A nanobody against a DUF2007 domain-containing protein

The target was a DUF2007 domain-containing protein from Spirochaetota, possibly one domain of a longer chain, and the starting binder was a 124-residue nanobody.

Target sequence: MKTIYSSAFQDDAVVLLSLLHSAGIEGAIMADKMHSMNPLFSFSSMGFDIIVPDEAEEDALALAKDYRERKIKNHP

Starting design: QVQLVESGGGLVQAGGSLRLSCAASRRLDSSYDMAWFRQAPGKEREFVAKIEGEDGSTTYGDSVKGRFTISRDKGKNTVYLQMDSLKPEDTAVYYCAALEQPRFDGPGIIRVYWGQGTQVTVSS

Predicted starting complex, target first:
């Protein structure tokens, strides 16, 4: 399993997860327990990570990059 | 295993109102946040609203703030989306989601359960 995306917002992670599933990529959202307990000091995590199988990493990273780029364009 | 069924969609004139319902197949405890997302043709799925299972706190997408209200009927395992001041831009398939938060002592996985969606069409 590989982490291919991290977000401070659960809804953002849910959207990307739905895109991955539509592309046939199995993924899951992991909640960062350190962020949940003390979110102000979680510098290495943004609270919600998307993990995928190792064999799907390349395709998942490409989808995540495209998603992030569209999100930046729409919400500068 | 959670099954969700949306209802209440339909055709409405701009400025009108609709109330969407999402019925869960069983009672969901405080570990489930309930949410609405929507997807218009040719667009990616968009967050609309969430109500947290633990404290009932609500969060809204910027495009719907002040017009939409999420609420929950604890006795009926039902979540509602009240949509007022509807605009043509609100036209989409609306999806209910249950976001199962991880237990403190279990794996850190958030599980997402989706309904099949209900169509809302807002005519100009």
């Amino acid at each position: 399993m590989k982490t291919i995306y991290s977000s401070a917002f659960q809804d953002d992670a849910v959207v990307l997860l739905s895109l991955l599933h539509s592309a046939g990529i199995e993924g899951a959202i992991m909640a960062d327990k350190m962020h949940s307990m003390n979110p102000l000091f979680s510098f290495s995590s943004m609270g919600f990570d998307i993990i995928v199988p190792d064999e799907a990493e390349e395709d998942a990273l490409a989808l995540a990059k495209d998603y992030r780029e569209r999100k930046i364009k729409n919400h500068p | 295993q959670v099954q969700l069924v949306e209802s209440g969609g339909g055709l409405v004139q701009a400025g009108g109102s609709l109330r969407l319902s999402c019925a869960a197949s069983r009672r969901l405890d405080s570990s489930y946040d309930m949410a609405w997302f929507r997807q218009a043709p040719g667009k990616e799925r968009e967050f609309v609203a969430k109500i947290e299972g633990e404290d009932g706190s609500t969060t809204y997408g910027d495009s719907v703030k002040g017009r939409f209200t999420i609420s929950r009927d604890k006795g009926k395992n039902t979540v509602y989306l009240q949509m007022d001041s509807l605009k043509p831009e609100d036209t989409a398939v609306y999806y209910c989601a249950a976001l199962e938060q991880p237990r403190f002592d279990g794996p850190g996985i958030i599980r997402v359960y989706w309904g099949q969606g209900t169509q809302v069409t807002v005519s100009s």

Residues are numbered sequentially along each chain, without an antibody numbering scheme. All structures and outcomes here were computed, and none was confirmed by experiment.

The starting design sat across a helix and a strand of the target. Its framework covered the helical face, with Phe37 against the target's Asp11, Val14 and Val15, Phe47 against Asp11, and Trp114 against Val14. Framework Glu44 lay against the target's Tyr67 and formed a salt bridge with Arg70. From CDR3, Leu99 and Val112 also met Val14, while Gln101 hydrogen-bonded to the target's Gln10.

Further along CDR3, Gly108 and Ile110 made backbone hydrogen bonds with the target's Ala31 and Ile29, respectively. Ile109 rested on the target's Met30, and the Ile110 side chain fitted among Gln10, Ile29, Ala31 and Phe48. Each trial made substitutions in the best design so far, the incumbent, and was compared with it.

Trial 1. D33K ranked far lower than the starting design. Asp33, in the binder's CDR1, had only grazed the target's Gln10, yet with lysine there the complex could not be placed reliably. Reversing the charge and lengthening the side chain may have disturbed the surroundings, but so faint a contact did not explain the loss.

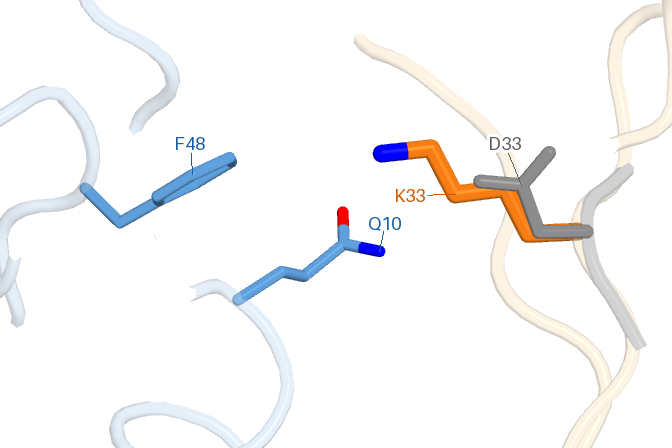
D33K laid onto the earlier pose near the target's Gln10 and Phe48, with the old side chain gray, the new one orange and target residues blue. Throughout, dashed lines are the polar contacts of just the one model drawn; a bond that most other predictions lack is treated as absent in the text.

Trial 2. L99E made the modelled interaction much weaker. The CDR3 leucine had pressed against Val14 of the target helix, and the glutamate variant had no dependable binding geometry. A carboxylate is costly to bury against a nonpolar side chain, which was a plausible cause.

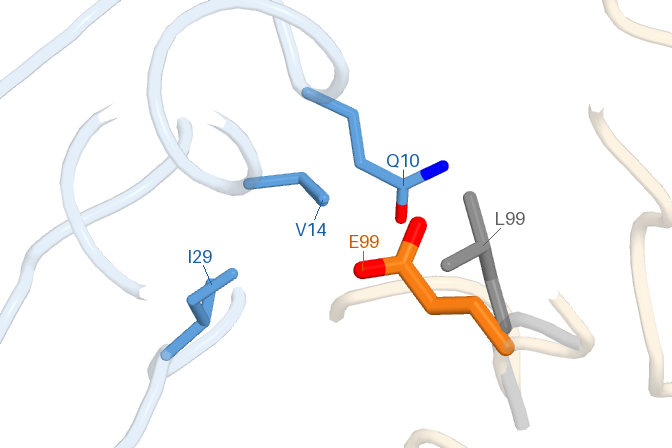
L99E laid onto the earlier pose, with the target's Gln10, Val14 and Ile29.

Trial 3. L99K+I109V was expected to reduce affinity sharply, and no convincing complex emerged. Lysine brought a charge to the target's Val14, while valine shortened the CDR3 side chain that had rested on the target's Met30. Either could have loosened the nonpolar packing.

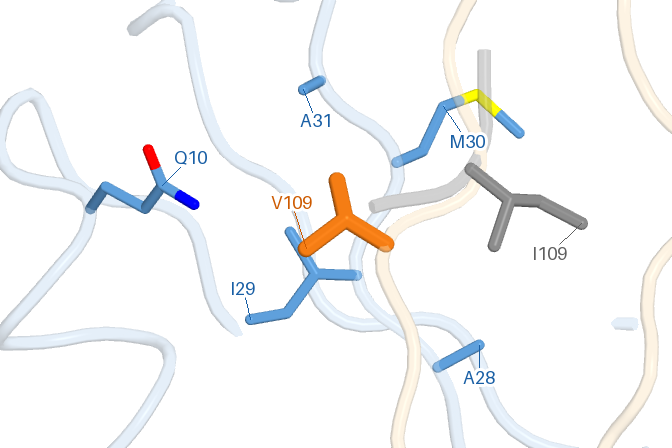
I109V with the target's Ala28, Ile29, Met30 and Ala31.

Trial 4. By the score, L99N was far inferior. Asparagine is close to leucine in size and uncharged, but it too left the binder without a well-defined placement. This suggested that polarity, even without charge, was a poor match for the target's Val14.

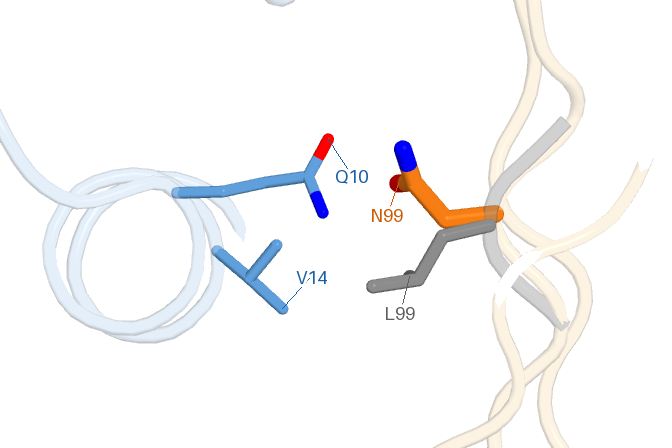
L99N laid onto the earlier pose, beside the target's Gln10 and Val14.

Trial 5. I110F ranked well below the incumbent and yielded no trustworthy arrangement of the two chains. The binder's Ile110 had nestled among the target's Gln10, Ile29, Ala31 and Phe48 while its backbone paired with Ile29. Phenylalanine preserved the hydrophobic character, so the broad, rigid ring was probably the wrong shape for that space.

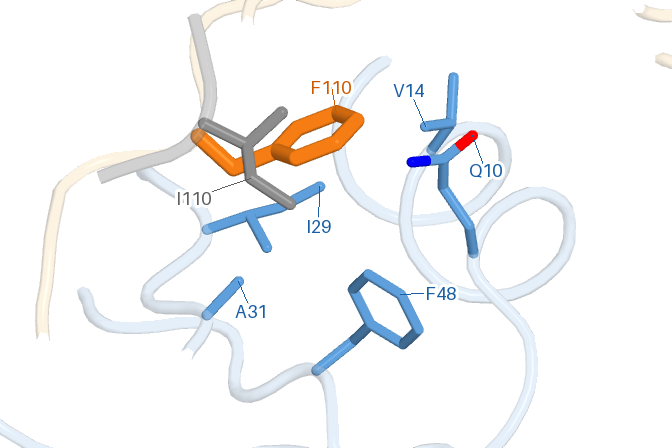
I110F among the target's Gln10, Val14, Ile29, Ala31 and Phe48.

Trial 6. With G106L+I109S, the modelled interaction weakened greatly and the docking became uncertain. The binder's Gly106 had only brushed the target's Lys33, but leucine would restrict the loop's backbone. Serine at 109 removed most of the nonpolar surface facing the target's Met30. The two effects could not be separated.

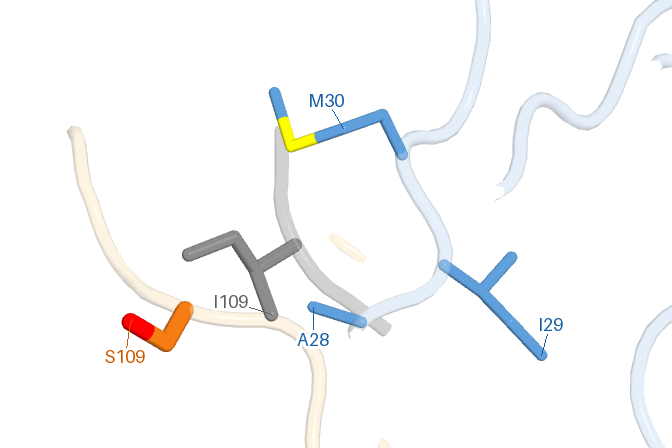
I109S laid onto the earlier pose, beside the target's Ala28, Ile29 and Met30.

Trial 7. G106S+I110R was predicted to cause a large drop in affinity, with no reliable complex to inspect. Serine was a modest change at the edge of the interface, near the target's Lys33. Arginine put a long, charged side chain into the mostly nonpolar site by the target's Ile29 and Phe48, making it the likelier, though unproven, cause.

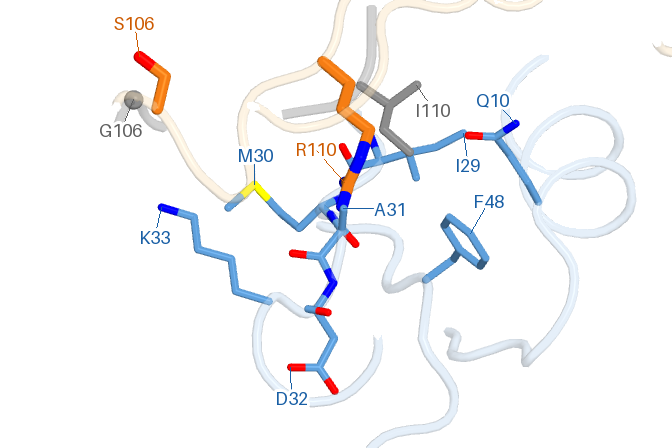
G106S+I110R laid onto the earlier pose, with target residues including Ile29, Ala31, Lys33 and Phe48.

Trial 8. Q101L+G108Y fell far down the ranking, and its position on the target was unresolved. Leucine could not reproduce the side-chain hydrogen bonding of the binder's Gln101, which had engaged the target's Gln10. Tyrosine added a large ring where the CDR3 backbone had bonded to the target's Ala31. Neither substitution was tested alone.

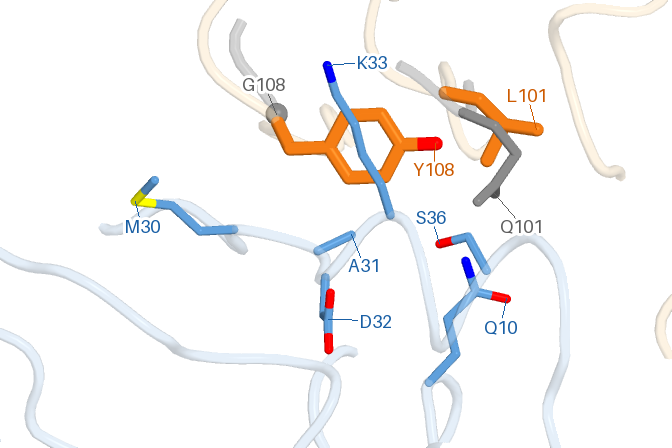
Q101L+G108Y with target residues including Gln10, Ala31, Asp32 and Lys33.

Trial 9. I110W proved far inferior by the score. Like phenylalanine, tryptophan gave no credible docked structure. A second aromatic substitution with the same result supported the inference that the site between the target's Gln10, Ile29, Ala31 and Phe48 suited a compact aliphatic side chain.

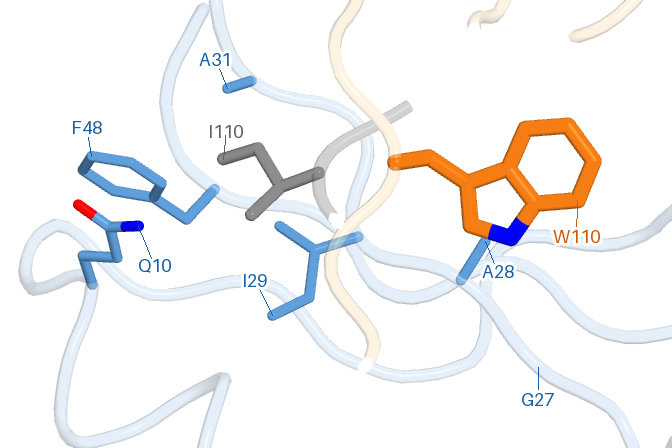
I110W with target residues including Gln10, Ile29, Ala31 and Phe48.

Trial 10. F104L+I110T produced a much weaker modelled interaction, without a settled binding mode. The binder's Phe104 had made only marginal contact with the target's Lys33. Threonine kept isoleucine's branching but was smaller and polar, so it may have underfilled the site by the target's Ile29 and Phe48. A contribution from Leu104 could not be excluded.

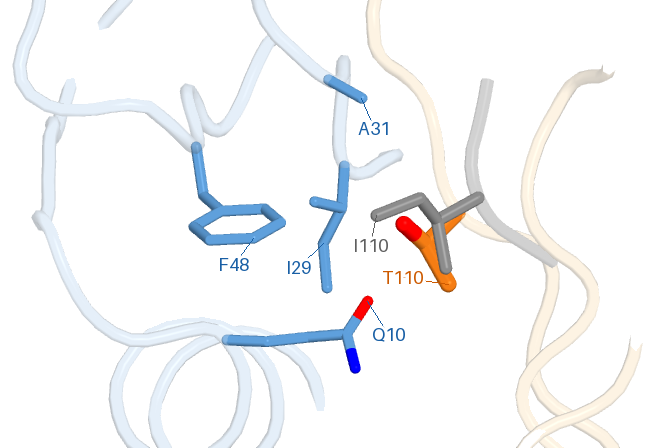
I110T laid onto the earlier pose, among the target's Gln10, Ile29, Ala31 and Phe48.

Trial 11. L99Y+R103I ranked far lower, and the complex was again poorly defined. Tyrosine replaced the leucine against the target's Val14 with a larger, aromatic side chain. The binder's Arg103 had no consistent target contact, although removing its charge could have altered CDR3. The contacts did not identify which change mattered.

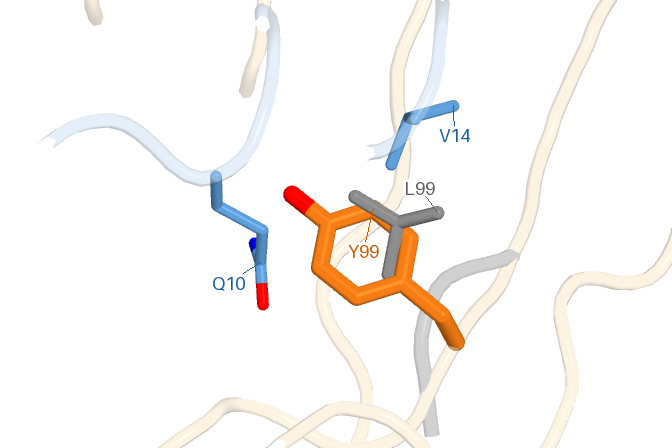
L99Y laid onto the earlier pose, beside the target's Gln10 and Val14.

Trial 12. G108R left the predicted affinity about the same. Arginine retained the backbone hydrogen bond with the target's Ala31 and added packing against Ala31 and Lys33. The position evidently had room for a long side chain, but the extra contact brought no clear benefit. The starting design remained the incumbent.

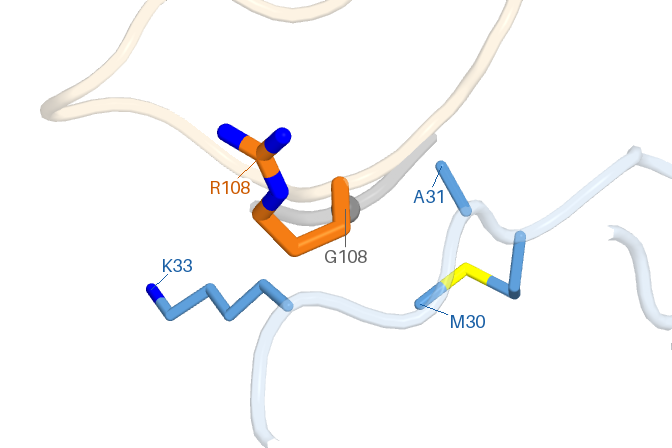
G108R beside the target's Met30, Ala31 and Lys33.

Trial 13. P107H made the modelled interaction stronger. The CDR3 proline had no lasting contact with the target, whereas histidine lay against Asp32, in a target loop, and hydrogen-bonded to it. Histidine can donate a hydrogen bond and proline cannot, so the new polar partnership probably accounted for the gain, perhaps helped by a freer backbone. This variant became the incumbent.

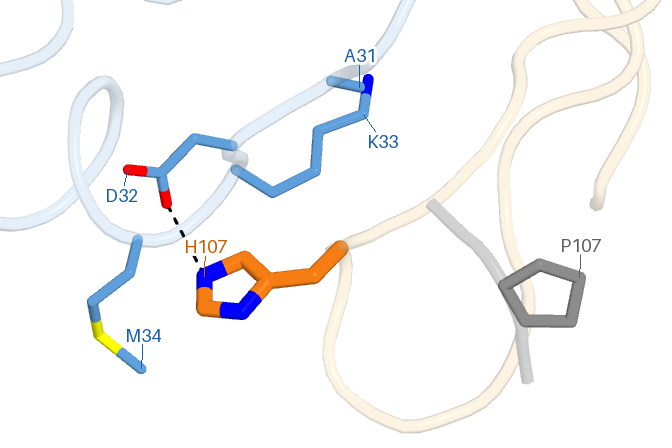
P107H, with the old binder laid onto the new pose, near the target's Ala31, Asp32, Lys33 and Met34.

Trial 14. L99Y+G108R was far inferior by the score to the His107 incumbent. The binder's Leu99 had been touching the target's Gln10 and Val14, and Gly108 had been bonded to Ala31, but the variant could not be docked with any certainty. Arginine had been tolerated alone in the starting design, which cast suspicion on tyrosine or the combination, without settling the matter.

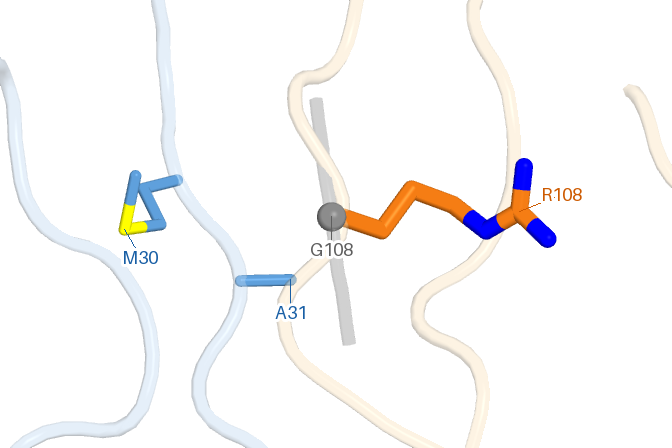
G108R next to the target's Met30 and Ala31.

Trial 15. P102F+G108R was expected to enhance affinity, and it became the incumbent. Phe102 gave up proline's contact with the target's Ala31. Arg108 kept the backbone bond to Ala31, packed against that residue and added a backbone hydrogen bond to the target's Asp32. Elsewhere, the binder's Arg45 reached the target's Val15, Lys50 hydrogen-bonded to Gln10, and His107 met Met30. The binder's Gln101 lost its bond to Gln10, and Ile110 lost contact with Gln10 and Phe48. These scattered changes suggested that the interface had shifted, and neither substitution could take sole credit.

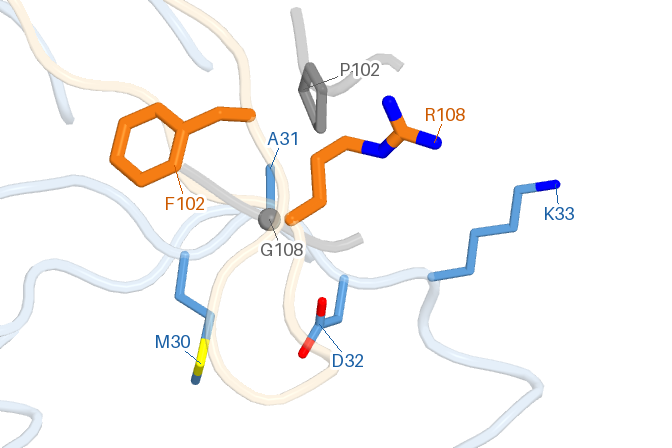
P102F+G108R with the target's Met30, Ala31, Asp32 and Lys33.

Trial 16. R108Y+I110Y ranked much lower than the incumbent. Both tyrosines preserved the backbone hydrogen bonds to the target. Tyr108 exchanged packing against Ala31 for contact with the target's Asp32 and His35, while Tyr110 still touched Ile29 and Ala31. So little was lost that the contacts did not explain the result, although it agreed with the earlier aromatic substitutions at 110.

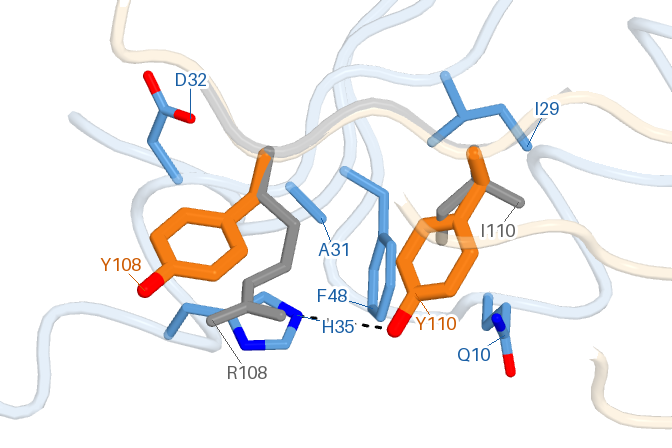
R108Y+I110Y with target residues including Ile29, Ala31, Asp32 and His35.

Trial 17. Under Q101P+H107L, the modelled interaction became much weaker. Leu107 still touched the target's Met30 but lost both the packing and the hydrogen bond to Asp32, consistent with a need for a polar partner there. Neither glutamine nor proline at 101 made a regular target contact, but proline may also have constrained CDR3 unfavorably.

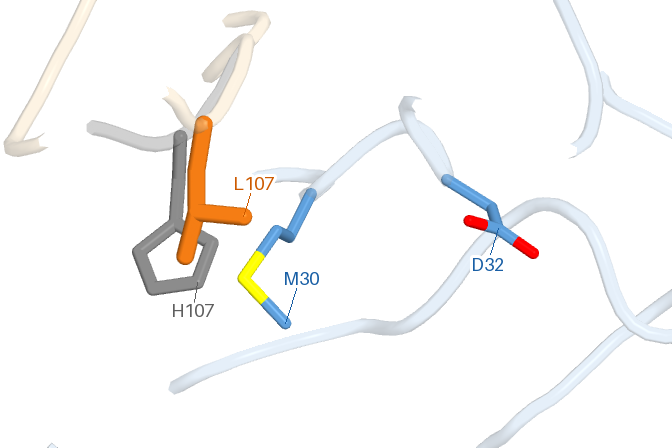
H107L beside the target's Met30 and Asp32.

Trial 18. L99Y+D105S ranked higher and was kept. The incumbent's Leu99 had by now been only skimming the target's Gln10 and Val14, and the larger tyrosine packed against both. Position 105 had no persistent target contact before or after, though serine removed a negative charge from CDR3. Tyr99 had appeared in two much weaker variants, so any benefit probably depended on context, whether the shifted interface or the accompanying serine.

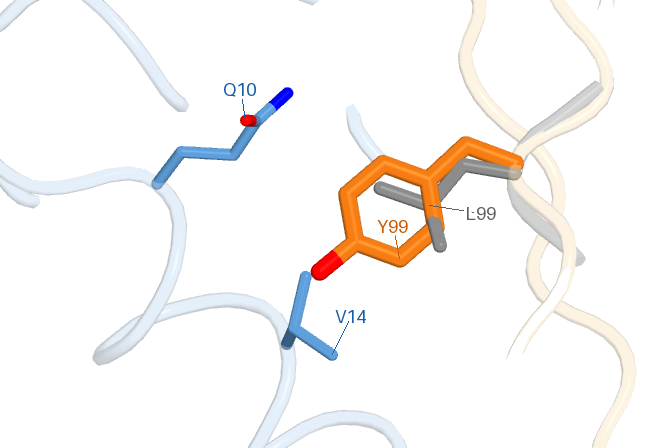
L99Y beside the target's Gln10 and Val14.

The best design overall carried L99Y+P102F+D105S+P107H+G108R. It ranked far higher than the starting design, and its interface was predicted with confidence.

Final design: QVQLVESGGGLVQAGGSLRLSCAASRRLDSSYDMAWFRQAPGKEREFVAKIEGEDGSTTYGDSVKGRFTISRDKGKNTVYLQMDSLKPEDTAVYYCAAYEQFRFSGHRIIRVYWGQGTQVTVSS

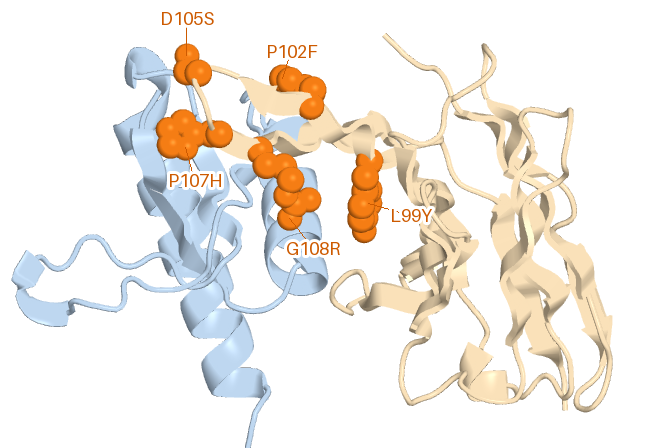
The whole final complex, with the target pale blue, the binder pale orange and the side chains that differ from the start as orange spheres.

On the target's helical face, the predictions favored nonpolar and aromatic cover around Val14, supplied by the binder's Phe37, Tyr99, Val112 and Trp114. The binder's Phe47 lay against Asp11, Lys50 hydrogen-bonded to Gln10, and Glu44 kept its salt bridge with Arg70. Of these binder positions, only 99 was varied. It accepted leucine or, in the final context, tyrosine, while variants with a charge or a small polar side chain there fared badly.

Along the target's Ile29 to Asp32, the predictions favored backbone pairing from binder positions 108 and 110, with isoleucine at both 109 and 110. Every replacement at 110 ranked far lower, though only phenylalanine and tryptophan were tested alone, and the evidence at 109 came entirely from paired substitutions. Position 108 accommodated glycine or arginine. The clearest single gain was histidine at 107, a hydrogen-bonding partner for the target's Asp32. The changes to avoid, by these predictions, were aromatic bulk at 110, loss of that partner at 107, and lysine in place of the binder's Asp33.